A tyrosine in a loop, just past the end of a helix, is the landmark of this site on a STAS/SEC14 domain-containing protein from Pontibacter. Together with a phenylalanine on that helix and another tyrosine on a nearby strand, it forms an aromatic patch, which a 74-residue minibinder covers. All structures and effects on binding described here come from a structure prediction model, with no laboratory measurement behind them.

Target sequence: MVIFETPCVEISYVFQVSCLFIKWLSKPDTASFIEAHGAALQFSIDNPVVRSYCTDLTSIGSLTREQESWLSLEYYQKSYNKLKKDFFVAVIFSEEHFKAVVTNYQIPSALSPHPYVYFNYFTDQQEALHWLESIEKGQDLAFLSTVS

Starting binder sequence: SLNWKVARKLFNLLENNQDYAIMRMIASSAQELMIDILEIEDPNDIDAIISKMKYYKKKNPELKDMVDIVLSEL

Predicted starting complex, target first:
Amino acid sequence: MVIFETPCVEISYVFQVSCLFIKWLSKPDTASFIEAHGAALQFSIDNPVVRSYCTDLTSIGSLTREQESWLSLEYYQKSYNKLKKDFFVAVIFSEEHFKAVVTNYQIPSALSPHPYVYFNYFTDQQEALHWLESIEKGQDLAFLSTVS
Amino acid sequence: SLNWKVARKLFNLLENNQDYAIMRMIASSAQELMIDILEIEDPNDIDAIISKMKYYKKKNPELKDMVDIVLSEL
Repeated sequence: MVIFETPCVEISYVFQVSCLFIKWLSKPDTASFIEAHGAALQFSIDNPVVRSYCTDLTSIGSLTREQESWLSLEYYQKSYNKLKKDFFVAVIFSEEHFKAVVTNYQIPSALSPHPYVYFNYFTDQQEALHWLESIEKGQDLAFLSTVS
Repeated sequence: SLNWKVARKLFNLLENNQDYAIMRMIASSAQELMIDILEIEDPNDIDAIISKMKYYKKKNPELKDMVDIVLSEL
């Protein structure tokens, strides 16, 4: 079920996994990026069953530094303050983008400011949705806390 | 392809490590291993992938736990 749509993004609710699937169709400017995430947060406020998110970056590659900073410094904390629960994010990269992420990897200068967000990274949509389905069934939470 | 799956598993183990001291110790050698896995000419050559993983485990003993987890899943 599509809950938000613009020329650059489609956000769908996936009933089987109780997740929001954010598919970027073209590179957004920061205002469009913020608008789309606002719609996702509002839907999650209105539908408390939603705690899983899948973001498909395969068509746009990396986010801008400004967009990444906004997520890390503002959006995740705002989302936690509104939702009051941990949430899970599957990120789907193209293979080329994932190789660039690995090649440019740097040790974080500090611990994550948002320990309530659990990330996992994929290059395949079916693997991403399977992981989120496992979370919904309660099968992978112990694995996340000790390994991934 | 298999090399991508292996590199992804290694990356997720590194990114979700909650011990910052361990993360700092292993990050550079884990990065080298992941790059070498992704650069294997045949992306589905399981023997080449296993050989590379075992080479890095011997060369960089700090990677032992990470390598053993991923090898056990192959």

The binder's first helix lies across this patch, made of target Phe98, Tyr105 and Tyr121, and also reaches the acidic Glu127. Its second helix follows the target from Lys99 and Val102 to the loop running from Ile107 to Leu111. Each trial modifies the best design so far, initially the starting binder, and is judged against it. Mutations carry forward only when they improve the prediction.

Trial 1 changes binder Phe11 to Leu and is predicted to weaken binding. From the first helix, the phenylalanine rests against target Phe98, Val101, Tyr105 and Tyr121. Leucine keeps the aromatic neighbours but no longer reaches Val101, and binder Leu13 loses touch with target Val147. The smaller side chain probably fills this hydrophobic hollow less completely than the ring does.

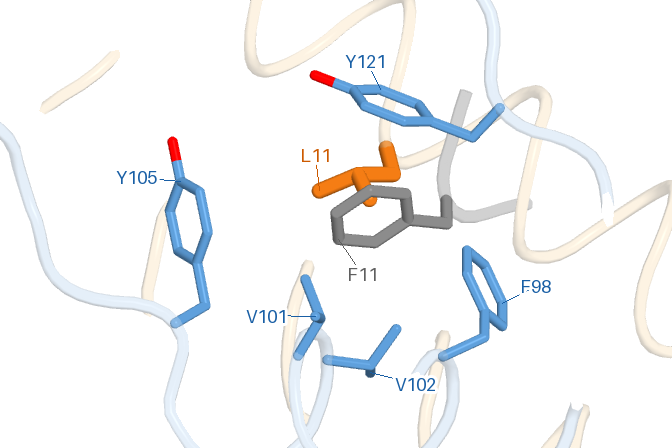
Binder Phe11 to Leu, with the old side chain in gray, the new one in orange, and target Phe98, Val101, Val102, Tyr105 and Tyr121 in blue. Here and below, any dashes link polar atoms that lie close in one sampled model; the discussion ignores those that don't recur across predictions.

Trial 2 mutates binder Leu13 to Pro, and predicted affinity decreases sharply. The leucine sits in the first helix and leans on target Val147. The variant cannot be placed reliably on the target, so its contacts are unknown. Proline lacks the backbone hydrogen bond donor a helix needs, and it plausibly distorts the segment facing the aromatic patch.

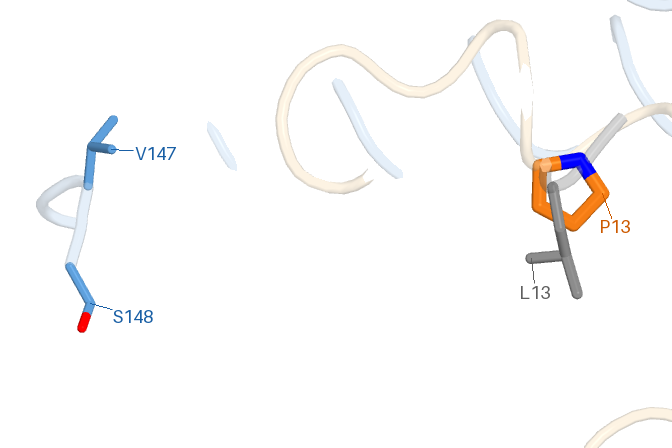
Binder Leu13 to Pro, shown with target Val147 and Ser148.

In trial 3, binder Lys5 to Ala leaves predicted affinity about the same. The lysine, early in the first helix, forms a salt bridge with target Glu127, while alanine makes no lasting contact. The bridge seems to contribute little, as is common when water competes for charged groups.

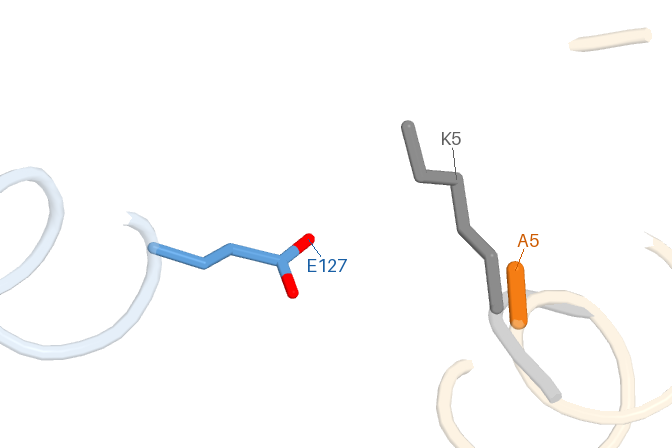
Binder Lys5 to Ala, shown with target Glu127.

Trial 4 takes binder Met34 to Phe, and the variant is predicted to bind more weakly. The methionine lies against target Val102 from the second helix. With phenylalanine, no dependable arrangement of the complex emerges. One possible reason is that a rigid ring cannot fit where a flexible chain does.

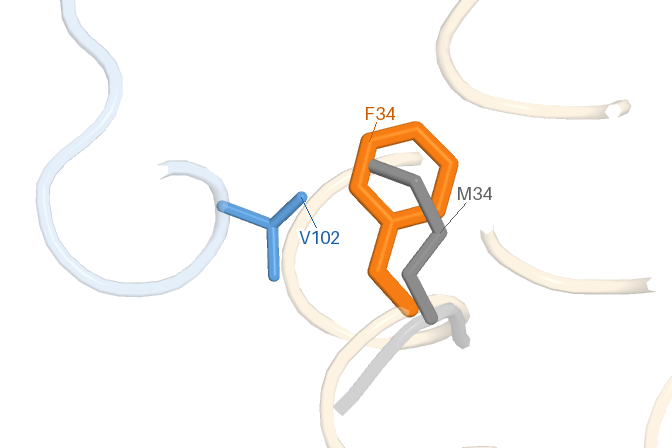
Binder Met34 to Phe, beside target Val102.

Trial 5, binder Phe11 to Gln, is predicted to weaken binding greatly. A polar amide replaces the ring that meets target Phe98, Val101, Tyr105 and Tyr121, and the binder's placement becomes uncertain. Burying an amide is costly without hydrogen bond partners. Alongside the milder loss with leucine, this suggests that the hollow needs a hydrophobic occupant and prefers a large aromatic one.

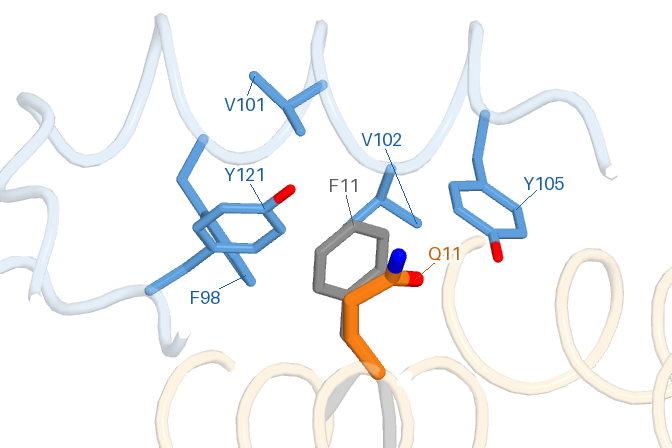
Binder Phe11 to Gln, among target Phe98, Val101, Val102, Tyr105 and Tyr121.

Trial 6 changes binder Lys5 to Arg, with essentially no effect on predicted binding. The positive charge remains, but the salt bridge gives way to a glancing contact with target Glu127, again suggesting that the pairing is dispensable. Binder Leu13 also parts from target Val147, apparently at little cost.

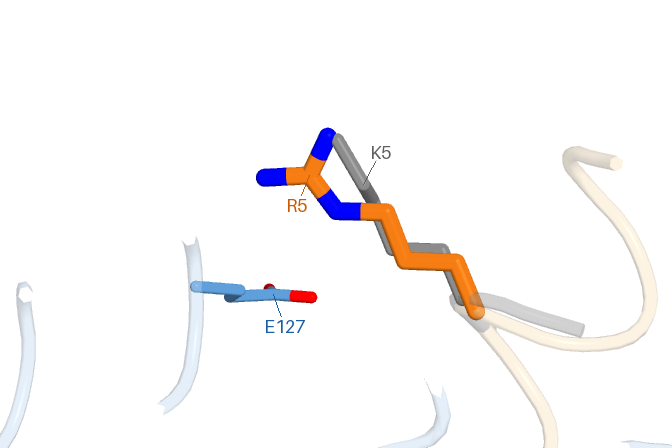
Binder Lys5 to Arg, near target Glu127.

Trial 7 combines binder Asn12 to Met with Arg24 to Lys, and predicted affinity holds roughly steady. In the first helix, methionine still lies against target Asn120 and Tyr121, but gives up the asparagine's hydrogen bonds to Asn120 and the Tyr121 backbone. In the second, lysine meets target Ile107 as arginine does. Elsewhere, binder Arg8 loses its salt bridge to target Glu127, while binder Leu13 and Glu15 separate from target Val147 and Tyr121, respectively. Added nonpolar surface may offset these losses, but the effects of the two mutations cannot be separated.

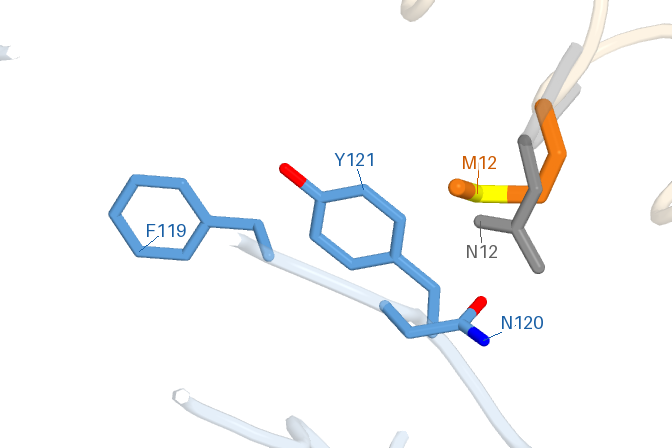
Binder Asn12 to Met, shown with target Phe119, Asn120 and Tyr121.

In trial 8, binder Arg24 to Ala is predicted to bind about as tightly as the starting design. Alanine only grazes target Ile107, where arginine makes fuller contact, and binder Tyr20 no longer rests on target Pro108. Neither length nor positive charge appears essential at position 24.

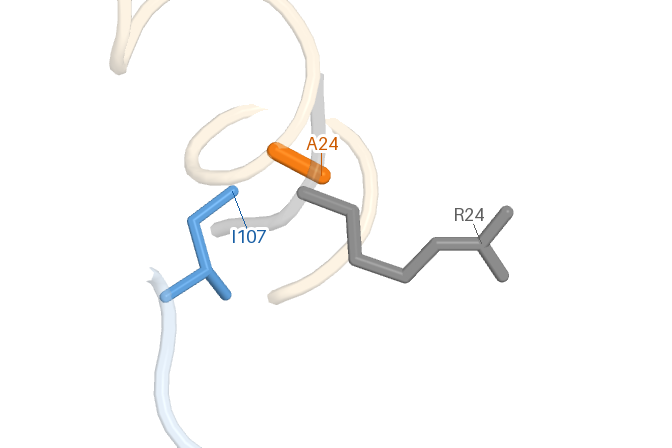
Binder Arg24 to Ala, beside target Ile107.

Trial 9 pairs binder Leu14 to Tyr with Met23 to Leu, and predicted affinity decreases. Before the change, Leu14 in the first helix touches target Tyr105, and Met23 in the second touches target Pro108. Afterwards the modelled complex is too uncertain to interpret. A bulkier ring or a branched chain could fit this loop poorly, but the trial does not show which mutation is responsible.

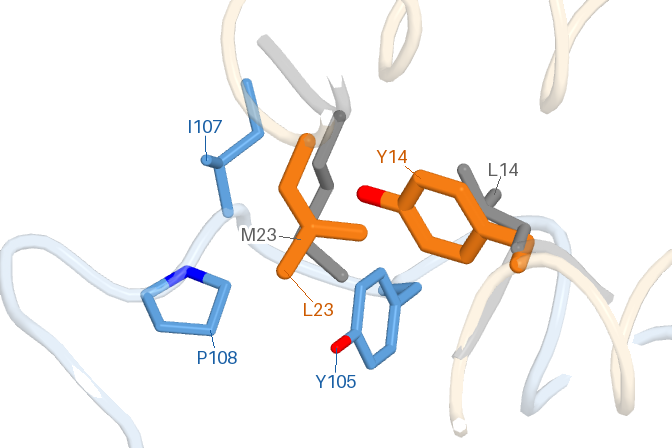
Binder Leu14 to Tyr and Met23 to Leu, with target Tyr105, Ile107 and Pro108.

Trial 10 mutates binder Glu15 to Gln, leaving predicted binding effectively unchanged. From the first helix, either side chain hydrogen bonds to target Tyr105 and lies against Tyr121. Binder Met23 gains contact with target Ile107, while binder Leu13 loses target Val147. Since a neutral amide does the same job, the negative charge seems unnecessary.

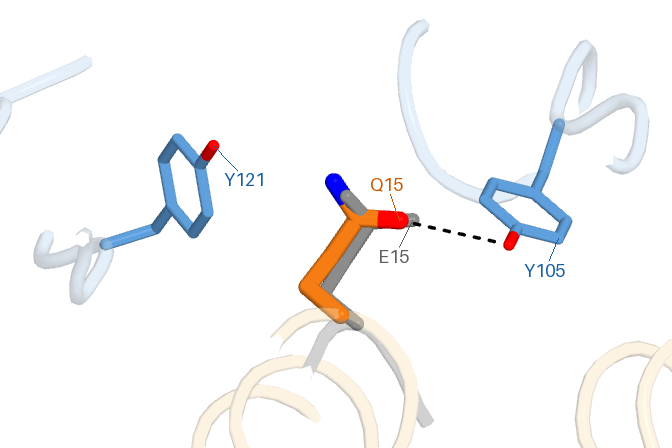
Binder Glu15 to Gln, shown with target Tyr105 and Tyr121.

Trial 11 changes binder Met23 to Lys and is predicted to strengthen binding. Methionine sits against target Pro108, whereas lysine only brushes Tyr105 and Ile107, so the contacts do not explain the gain. A charged tip may simply suit a partly exposed position better. The Lys23 variant becomes the best design so far.

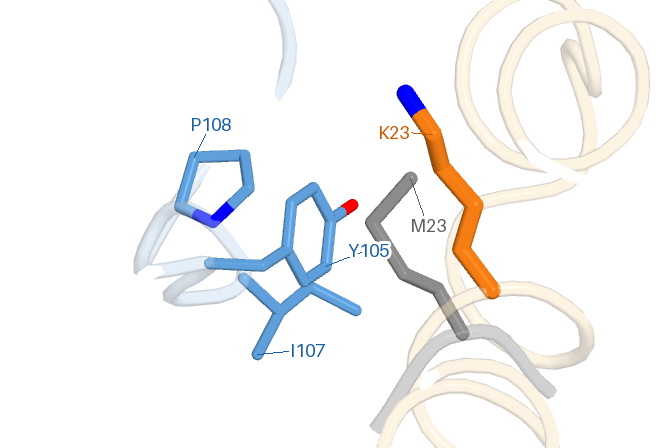
Binder Met23 to Lys, near target Tyr105, Ile107 and Pro108.

Trial 12 introduces binder Lys5 to Glu and Leu13 to Val, and the result is predicted to bind more weakly than the Lys23 design. The salt bridge to target Glu127 is replaced by a close approach of negative charges. Leu13 only skims target Ser145 in this background, and valine has no consistent partner. Binder Tyr20 also loses its hydrogen bond to the backbone of target Pro108. Charge repulsion and valine's lower preference for helices are both plausible causes, and neither is isolated.

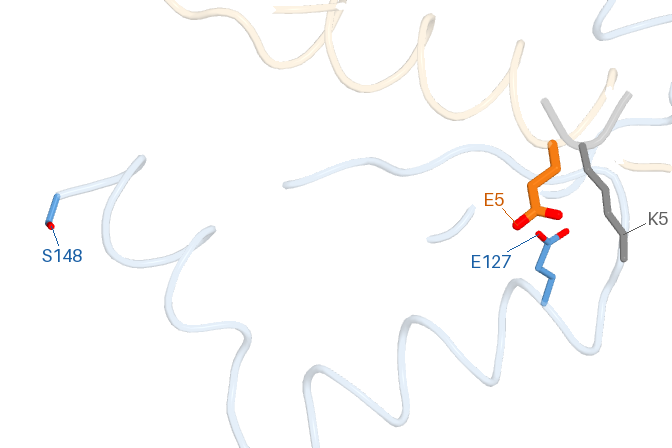
Binder Lys5 to Glu, shown with target Glu127 and Ser148.

In trial 13, binder Leu14 to Tyr is the sole mutation, and predicted affinity decreases. The tyrosine still meets target Tyr105, but binder Arg24 loses target Ile107 while binder Leu38 gains target Val102. The larger ring may shift the way the second helix sits. It could also account for some of the loss in trial 9, although position 23 differs there.

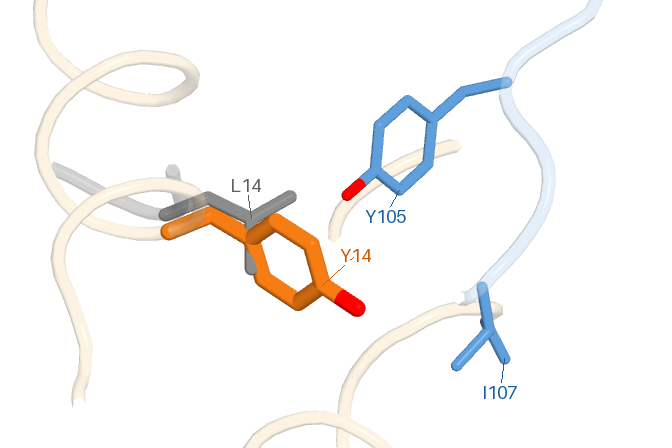
Binder Leu14 to Tyr, beside target Tyr105 and Ile107.

Trial 14 takes binder Trp4 to Ile, and the variant is predicted to bind more tightly. Near the start of the first helix, isoleucine keeps the tryptophan's contacts with target Glu95, Phe98 and Lys99 and adds Thr123. Binder Ala7 now reaches target Phe98, and binder Leu38 reaches target Val102. A compact hydrophobic side chain probably lets the helices settle closer. Ile4 joins Lys23 in the best design so far.

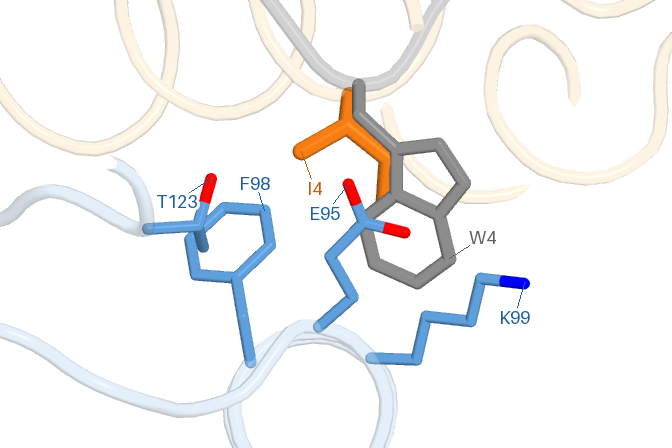
Binder Trp4 to Ile, among target Glu95, Phe98, Lys99 and Thr123.

Trial 15, binder Arg8 to Lys, is predicted to weaken binding. This first-helix arginine lies along target Phe98, Tyr121 and Phe122, hydrogen bonds to the Tyr121 backbone and forms a salt bridge with Glu127. Lysine keeps Phe98, Phe122 and the bridge, but trades Tyr121 for contact and a hydrogen bond with Thr123. Binder Ile4 meanwhile loses target Phe98 and Thr123. Charge alone seems insufficient, and arginine's broad, flat guanidinium group probably suits this aromatic strand better.

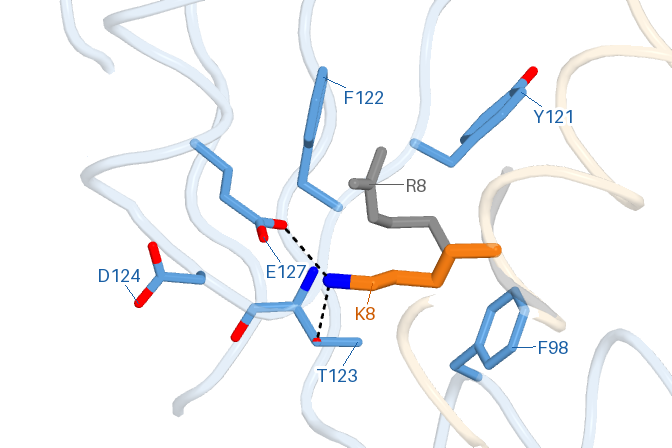
Binder Arg8 to Lys, with target Phe98, Tyr121, Phe122, Thr123 and Glu127.

Trial 16 combines binder Asn17 to Gln with Glu73 to Asp, and predicted affinity increases. Neither original residue holds a contact with the target. Gln17, in the loop after the first helix, just reaches target Leu111, while Asp73 in the fourth helix remains without a target partner. Binder Glu15 stops pressing against target Tyr105 but keeps its hydrogen bond. These small shifts do not explain the gain, and neither mutation can take sole credit. Both are kept.

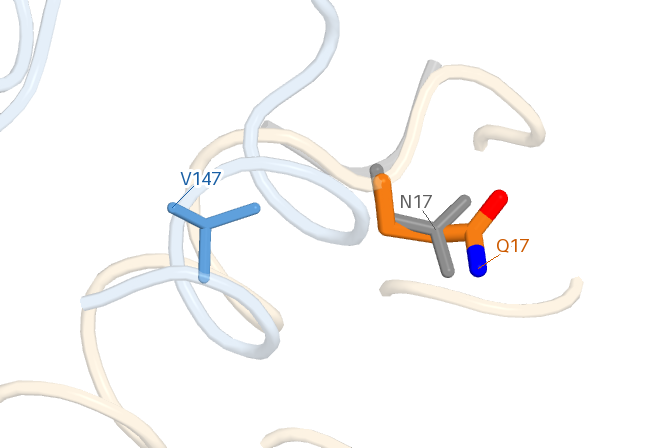
Binder Asn17 to Gln, shown with target Val147.

The best design overall comes from trial 16 and carries Trp4 to Ile, Asn17 to Gln, Met23 to Lys and Glu73 to Asp. It is predicted to bind much more tightly than the starting binder, and its interface is modelled with confidence.

Final binder sequence: SLNIKVARKLFNLLENQQDYAIKRMIASSAQELMIDILEIEDPNDIDAIISKMKYYKKKNPELKDMVDIVLSDL

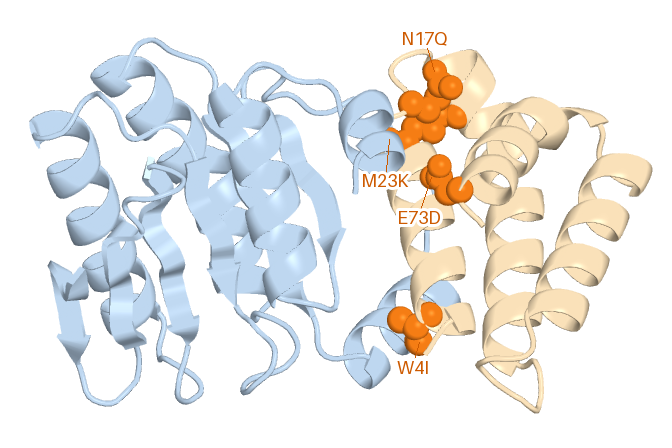
The whole final complex, with the target in pale blue, the binder in pale orange and the side chains that differ from the start as orange spheres.

The predictions favor a binder whose first helix fits closely over target Phe98, Tyr105 and Tyr121. Among the residues tried, that means aromatic Phe at binder position 11, Arg at 8, compact hydrophobic Ile at 4 and Leu at 14. On the second helix, they favor flexible Met at 34 against target Val102, and Lys over Met at 23. Binder Tyr20 and Gln31 hydrogen bond to the target backbone and Leu38 adds nonpolar contact, though none of these is varied. There is more freedom at binder position 5, which accepts Ala or Arg, at 15, where Glu or Gln can pair with target Tyr105, and at 24, which tolerates Ala.

The predictions argue against a smaller or polar residue at binder position 11, proline within the first helix, Lys in place of Arg8, and bulky rings at 4, 14 or 34. A negative charge facing target Glu127 is also worth avoiding, though that evidence comes only from a paired mutation.